# Side-chain replacements in a minibinder against ribosomal protein bL21

The target was large ribosomal subunit protein bL21 from Nitrospiria.

Target sequence: MYAIIENGGHQHKVSPGDTIKVQKIEAENGKEVSLDRVILVADGEHISVGDPFIKNALVKAEMLGNEKAEKALIFKKKPRKGHKKLRGHRQNYTALKITDIVIGG

Starting binder sequence: GRRREEQLRELVRLIIEVLIEPFARQQAEEGRRRRLEELRRLIERIREELEEEYETIVRRRYTPREIVEEIQRIIERVAR

This is the structural model for those sequences.
């Protein structure tokens, strides 16, 4: 069972048990988060497609943390030629563990 | 703009990935008479055709439903 979700202008193919990185979400670690921007769900042979989002679909996830973006700051202390386009590497990510894909209200 | 086109390209790639797997599984389950080599070649032809049509799909800026329908149409055409 798979879903395609949209978060922060990016799409993610997810299944229960996957870990994904998304744009920072303001929530406490260990708390359940519901992602409602679900474009597509493939449940075995049945495929549901949104218009553009499926109205009664949710992807449930658990907050794992936000700290993985900080290790990029260590490389900034060693400026080297060829790394001038570093402004995009300071990404604030939230790691989510996908727990369930729910269809139907 | 360019950012929206990149997002659409990513979406189209993900939809292709999601649609090919169930099709391949269904063919394996239905095609007990079909050899594994024939199935592998069929999937490869489908992937080749989808790569050729990829830019057209992206440029037409279909809705997600229209993207799924177009990809399924291509798959069915090649599998015939």
């Amino acid at each position: 069972m798979y879903a395609i979700i949209e978060n922060g202008g990016h799409q993610h193919k997810v299944s229960p048990g996957d870990t994904i990185k998304v744009q920072k979400i303001e929530a406490e670690n260990g708390k359940e988060v519901s992602l409602d921007r679900v474009i597509l769900v493939a449940d075995g042979e049945h495929i549901s497609v949104g218009d553009p989002f499926i109205k009664n679909a949710l992807v449930k996830a658990e907050m794992l943390g936000n700290e993985k973006a900080e290790k990029a700051l260590i490389f900034k202390k060693k400026p080297r030629k060829g790394h001038k386009k570093l402004r995009g590497h300071r990404q604030n990510y939230t790691a989510l563990k996908i727990t369930d894909i729910v269809i139907g209200g | 703009g360019r950012r929206r086109e990149e997002q659409l390209r990513e979406l189209v790639r993900l939809i292709i990935e999601v649609l090919i797997e169930p099709f391949a599984r269904q063919q394996a389950e239905e095609g007990r008479r079909r050899r594994l080599e024939e199935l592998r070649r069929l999937i490869e032809r489908i992937r080749e055709e989808l790569e050729e049509e990829y830019e057209t799909i992206v440029r037409r800026r279909y809705t997600p439903r229209e993207i799924v329908e177009e990809i399924q149409r291509i798959i069915e055409r090649v599998a015939r």

All structures and binding changes described here are computational predictions rather than experimental observations.

## Glu10Gln

Predicted binding was unchanged by Glu10Gln in helix 1 of the binder. The glutamate had only grazed target His10 and Gln11, whereas the glutamine hydrogen-bonded to the Gln11 backbone. Meanwhile, binder Glu17 lost its salt bridge to target Lys13, possibly offsetting that gain. The starting design remained the parent sequence, meaning the best design so far.

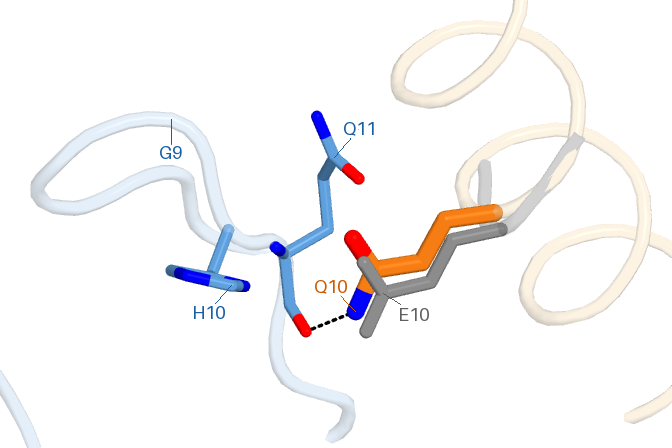
Glu10Gln near target Gly9, His10 and Gln11, with the old side chain gray, the new one orange and target residues blue. The close-ups each come from a single predicted structure, whose polar contacts are dashed; the text counts only contacts that most of the models share.

## Leu11Ile, Arg25Ala and Pro64Ser

This variant came out behind in the prediction and was dropped. Binder Leu11 had packed against target Gln11 and Ile39, with a backbone hydrogen bond to Gln11. Pro64, in binder helix 3, had rested on target Ile39 and Pro52, while binder Arg25 had no stable partner. The variant could not be placed reliably, so disturbed packing around Ile39 was only a possible cause.

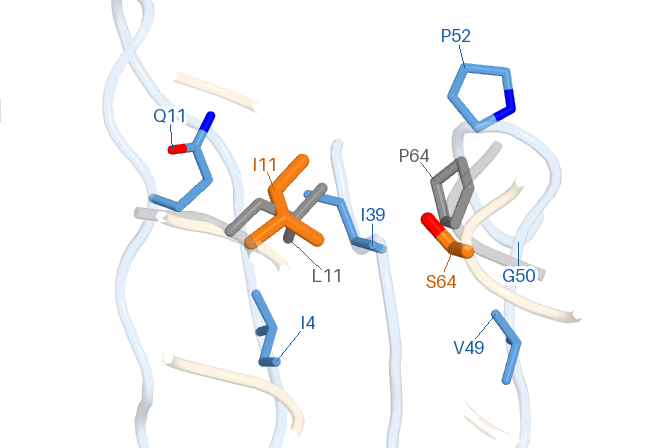
Leu11Ile and Pro64Ser with target Gln11, Ile39 and Pro52.

## Glu21Asn

Glu21Asn alone was predicted to be very harmful and was rejected. Glu21, in binder helix 1, had both hydrogen-bonded to and packed against Tyr2 on a target strand. No dependable binding mode emerged for the variant. Asparagine is shorter, uncharged and less favorable in helices, any of which could have mattered.

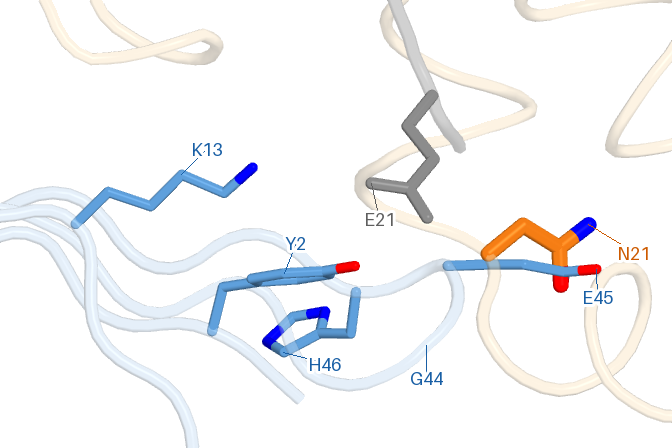
Glu21Asn near target Tyr2 and Lys13, with the variant superimposed on the parent's pose.

## Gln7Tyr, Glu17Gln and Glu21Gln

The modelled interface deteriorated sharply, and the parent sequence was retained. In the parent, binder Gln7 had hydrogen-bonded to the backbone of target Gly9, and binder Glu17 and Glu21 had engaged target Lys13 and Tyr2, respectively. The variant's placement was uncertain. Removing two negative charges near Lys13 may have hurt, but the bulky tyrosine could also have contributed.

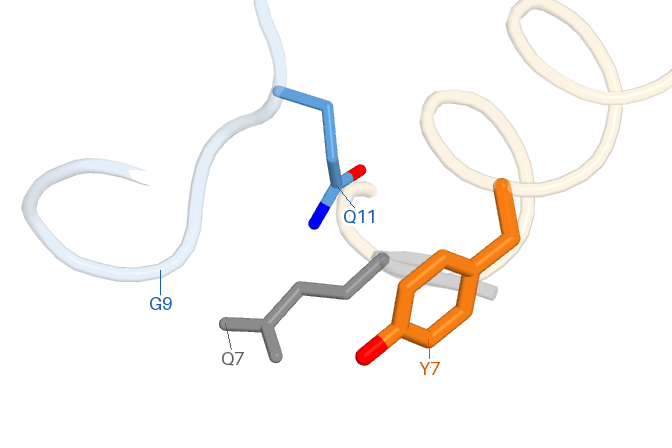
Gln7Tyr near target Gly9 and Gln11, with the variant superimposed on the parent's pose.

## Leu14Asn, Val18Glu and Leu19Met

Predicted binding was greatly reduced by these helix 1 replacements, and none was kept. Binder Leu14 had packed against target Ile4, Gln11 and His12, binder Val18 against Ile4 and Lys13, and binder Leu19 against Ile47. The variant had no reliable docked position. Polar groups over the hydrophobic Ile4 would probably shed water without finding compensating partners.

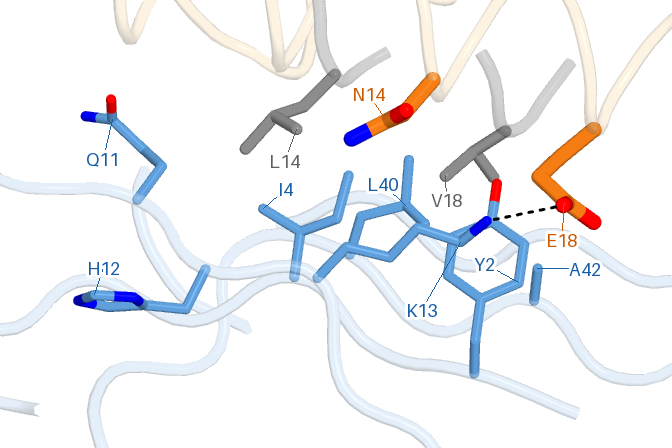
Val18Glu and Leu14Asn with target Ile4, Gln11, His12 and Lys13.

## Leu14Lys and Val68Leu

This pair came out far behind in the prediction and was discarded. Binder Leu14 had covered target Ile4, and Val68 in binder helix 3 had touched target Val49. The new contacts could not be assigned with confidence. A charge on the hydrophobic patch, close to target Lys13, was a plausible liability, although the larger residue 68 was not tested separately.

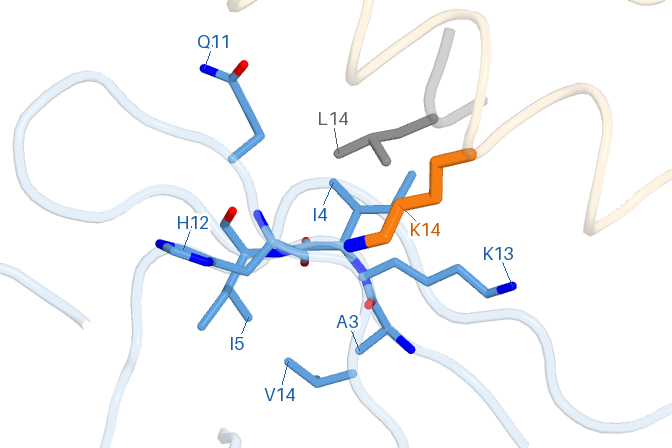
Leu14Lys near target Ile4, His12 and Lys13, with the variant superimposed on the parent's pose.

## Gln7Arg, Pro22Val and Gln26Arg

Predicted binding was greatly improved, and this variant became the parent sequence. Binder Arg7 still packed against target Gly9, though without the glutamine's hydrogen bond. Binder Pro22 had only skimmed target Gly44, whereas Val22 packed against Ile47. Binder Arg26 reached target Glu45, where glutamine had made no lasting contact, and binder Glu21 gained a salt bridge to target Lys13. Removing a proline may also have steadied helix 1, but no replacement could be credited individually.

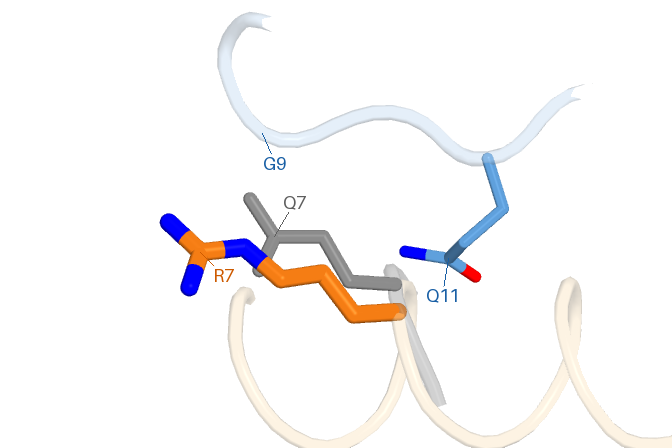
Gln7Arg with target Gly9 and Gln11.

## Glu10Gln with Arg7, Val22 and Arg26

In the new parent sequence, Glu10Gln was again predicted to be harmless but brought no gain, and it was not adopted. Binder Glu10 already hydrogen-bonded to the target Gln11 backbone. Glutamine kept that bond and added packing, while binder Leu11 lost its backbone bond to the same residue. Position 10 apparently did not need a charge.

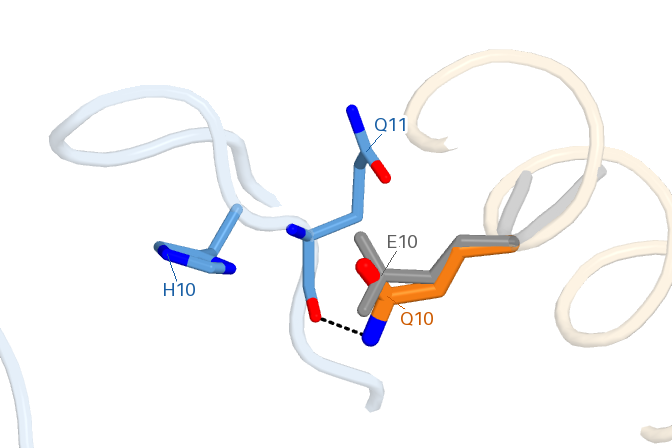
Glu10Gln with target His10 and Gln11.

## Arg26Glu and Glu29Arg

This exchange of charges in helix 1 was predicted to be helpful and was carried forward. Binder Glu29 had sat close to the like-charged target Glu45, whereas Arg29 made no persistent contact. However, binder Glu26 packed against Glu45 as the arginine had, introducing a similar like-charge pairing. The contacts therefore did not clearly explain the gain.

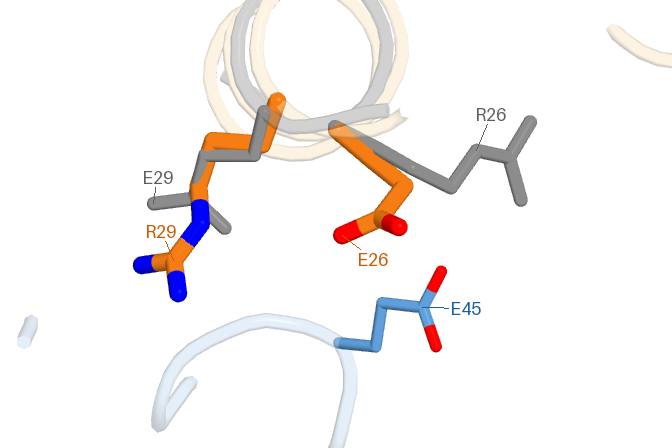
Arg26Glu and Glu29Arg with target Glu45.

## Val18Glu and Arg65Lys

The modelled interface deteriorated severely, so the parent sequence stood. Binder Val18 had packed against target Ile4 and Lys13, and binder Arg65 had touched target Val49 and hydrogen-bonded to its backbone. No trustworthy arrangement was obtained for the variant. As in the earlier Glu18 variant, burying a carboxylate beside Ile4 may have outweighed any attraction to Lys13, though a cost from Lys65 remained possible.

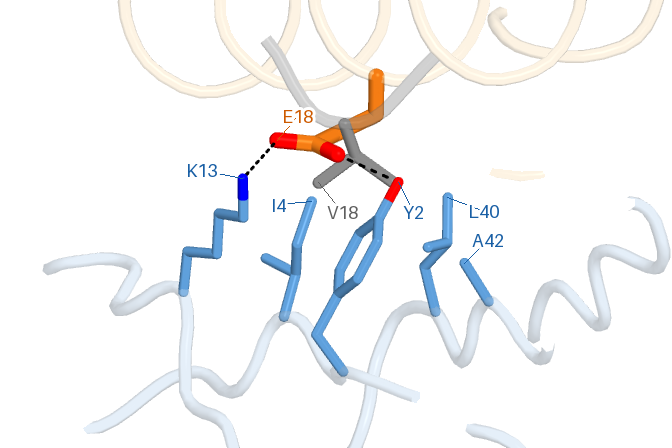
Val18Glu with target Tyr2, Ile4 and Lys13.

## Leu11Tyr, Ile15Val and Val22Ile

These replacements came out level in the prediction and were not retained. Binder Tyr11 packed against target Ile4 and Ile39 but gave up leucine's contacts with Gln11. The smaller binder Val15 only brushed target Leu40, against which isoleucine had packed, and binder Ile22 shifted from target Ile47 to Tyr2 and Glu45. Other contacts rearranged too, with binder Val68 gaining Ile47 as Leu19 lost it. The hydrophobic face seemed able to repack without a net cost.

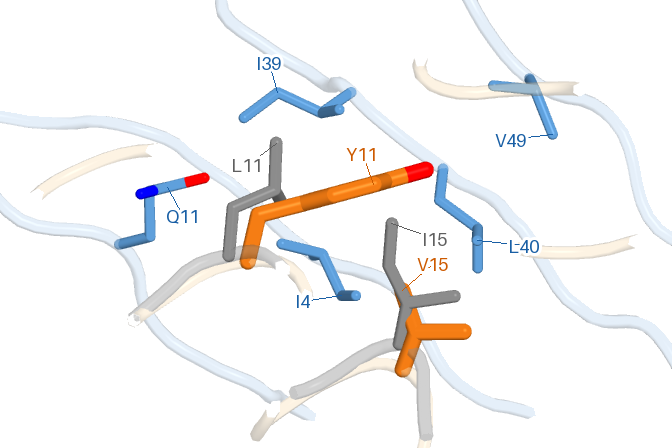
Leu11Tyr and Ile15Val with target Ile4, Gln11, Ile39 and Leu40.

## Arg7Gln and Leu11Ile

Predicted binding was reduced, and the pair was rejected. In this parent, binder Arg7 both packed against target Gly9 and hydrogen-bonded to its backbone; glutamine kept only the bond. Binder Ile11 still packed against target Gln11 and Ile39 but lacked the backbone bond to Gln11. Variants with unchanged predicted binding had also lost that bond, so reduced packing at Gly9 or isoleucine's branching near the backbone seemed likelier causes.

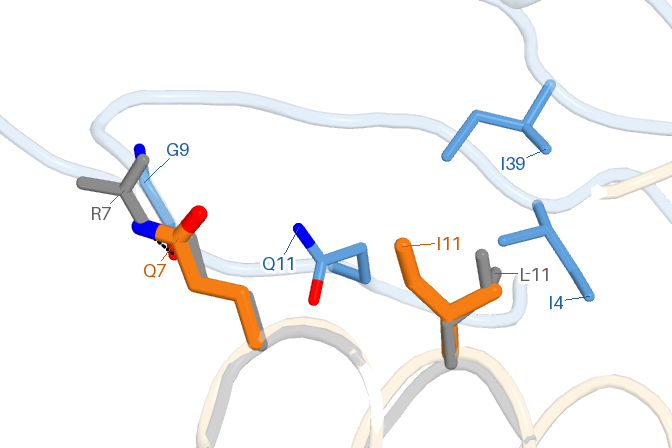
Leu11Ile and Arg7Gln with target Gly9, Gln11 and Ile39.

## Glu30His

Glu30His was predicted to be neutral, and the parent sequence was kept. Neither side chain at this helix 1 position engaged the target consistently. Binder Arg7 lost its hydrogen bond to target Gly9, suggesting that this bond was dispensable.

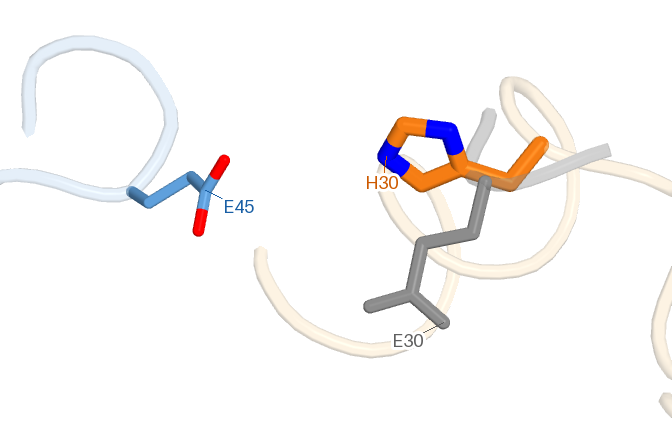
Glu30His with target Glu45.

## Pro64Asn

The modelled interface improved with Pro64Asn, which entered the parent sequence. In binder helix 3, proline had packed against target Ile39 and Pro52, whereas asparagine hydrogen-bonded to the backbone of Gly50 in a target loop. The gain came despite binder Arg7 and Arg65 losing their bonds to target Gly9 and Val49, respectively. An amide probably suited this accessible backbone better than proline, which cannot donate a hydrogen bond.

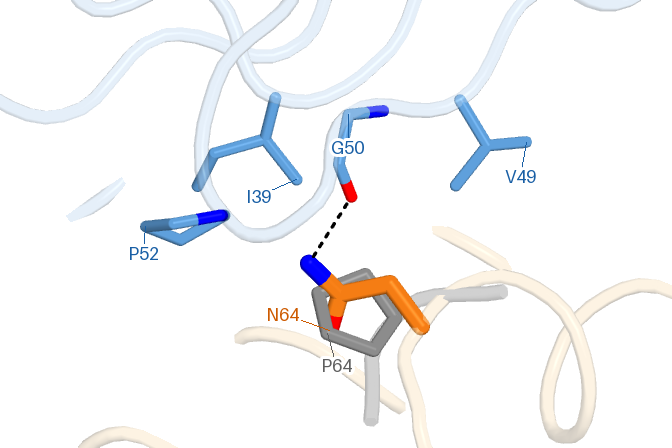
Pro64Asn with target Ile39, Gly50 and Pro52.

## Ile15Met, Arg25Leu and Arg40Glu

Together these were predicted to be strongly harmful and were discarded. Binder Ile15 had packed against target Ile4 and Leu40, which methionine touched only lightly. Binder Arg25 had by now formed a hydrogen bond to target Tyr2, which leucine could not replace. Position 40, in binder helix 2, stayed clear of the target. Looser packing and the missing bond may both have contributed.

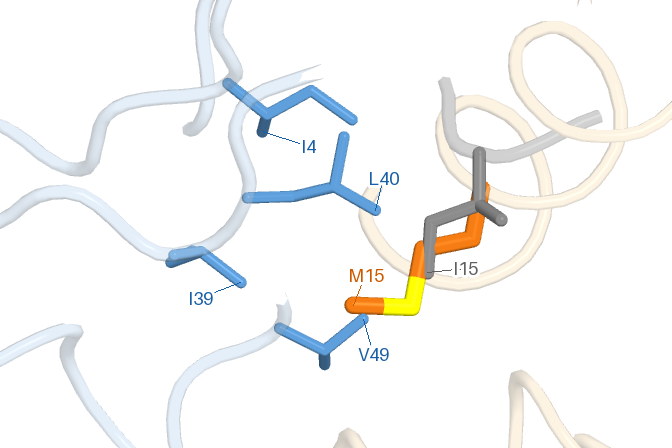
Ile15Met with target Ile4, Ile39 and Leu40.

## Ala24Leu, Arg35Ser and Ile75Ala

This variant fell far behind in the prediction and was not pursued. The positions lay in binder helix 1, a loop and helix 3, respectively, and none held a steady target contact before or after. Binder Glu10 lost its bond to target Gln11, which hardly explained so large a change. The replacements may instead have disturbed the binder's own fold.

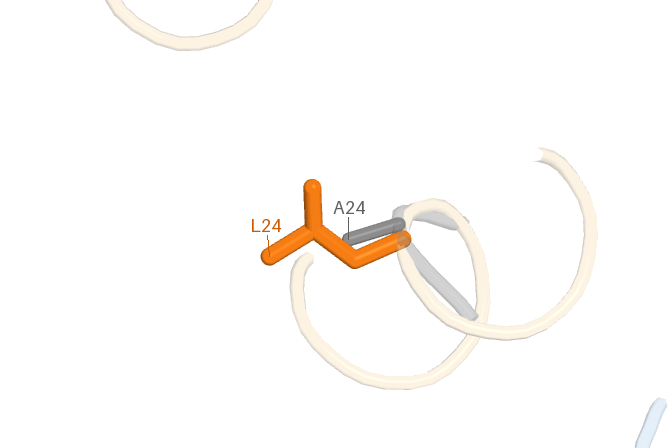
Ala24Leu, with no target residue close enough to be drawn.

## Arg7Ala and Leu19Glu

Predicted binding was reduced, leaving the parent sequence in place. Binder Ala7 scarcely reached target Gly9, against which arginine had packed, and binder Glu19 made only glancing contact with target Ile47, leucine's former partner. Binder Val18 also lost contact with target Tyr2, and binder Glu30 approached the like-charged target Glu45. Diminished packing at both replaced positions was a reasonable explanation.

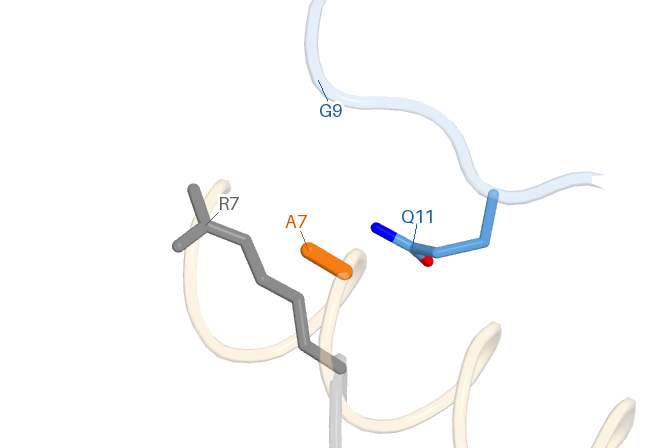
Arg7Ala with target Gly9 and Gln11.

## Glu21Ser, Arg29Phe and Val68Leu

The modelled interface deteriorated, and these replacements were set aside. Binder Ser21 still packed against target Tyr2 but lost glutamate's hydrogen bond to it. Binder residue 29 stayed out of contact, while binder Leu68 added target Ile47 to its contact with Val49. Extra packing, also seen at binder Glu10 and Asn64, apparently did not compensate. The result agreed with a preference for Glu21, without isolating it.

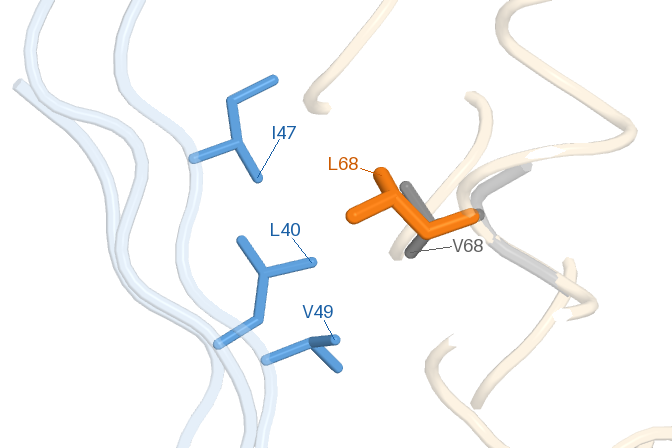
Val68Leu with target Leu40, Ile47 and Val49.

## Final design

The best design carried Gln7Arg, Pro22Val, Gln26Glu, Glu29Arg and Pro64Asn. It came out far ahead of the starting design in the prediction, with a confidently modelled interface.

Final binder sequence: GRRREERLRELVRLIIEVLIEVFAREQAREGRRRRLEELRRLIERIREELEEEYETIVRRRYTNREIVEEIQRIIERVAR

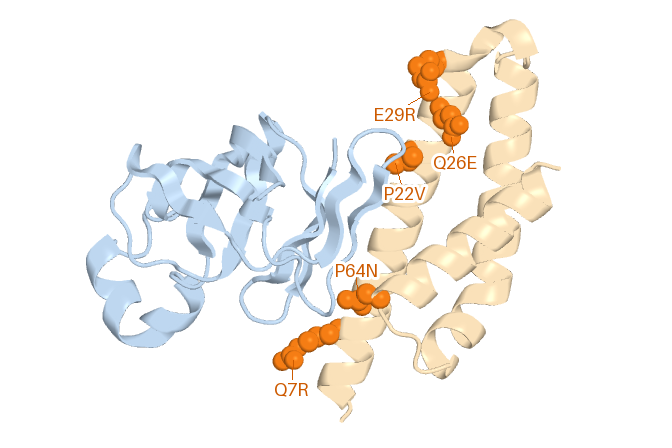
The final complex, with the target pale blue, the binder pale orange and side chains that differ from the start shown as orange spheres.

## What the predictions favor against bL21

The predictions favored a hydrophobic helix face, formed by binder Leu11, Leu14, Ile15, Val18 and Leu19, over target Ile4, Ile39, Leu40 and Ile47. Binder Val22 extended this face to target Tyr2, and binder Arg65 and Val68 covered target Val49. One combined change among nonpolar and aromatic residues was tolerated. Every variant with a polar or charged residue at binder position 14, 18 or 19 fared worse, although each carried other replacements.

Around this patch, the predictions favored polar side chains able to reach particular partners. Binder Glu21 and Arg25 hydrogen-bonded to target Tyr2, binder Asn64 to the target Gly50 backbone, and either glutamate or glutamine at binder position 10 to the target Gln11 backbone. Single replacements supported Glu21 over asparagine and Asn64 over proline. Arg7 against target Gly9, Val22 and the Glu26–Arg29 pair near target Glu45 were supported only in combination.

The predictions argued against charging the hydrophobic face, shortening or neutralizing binder Glu21, and assuming that binder positions without target contacts can be changed freely.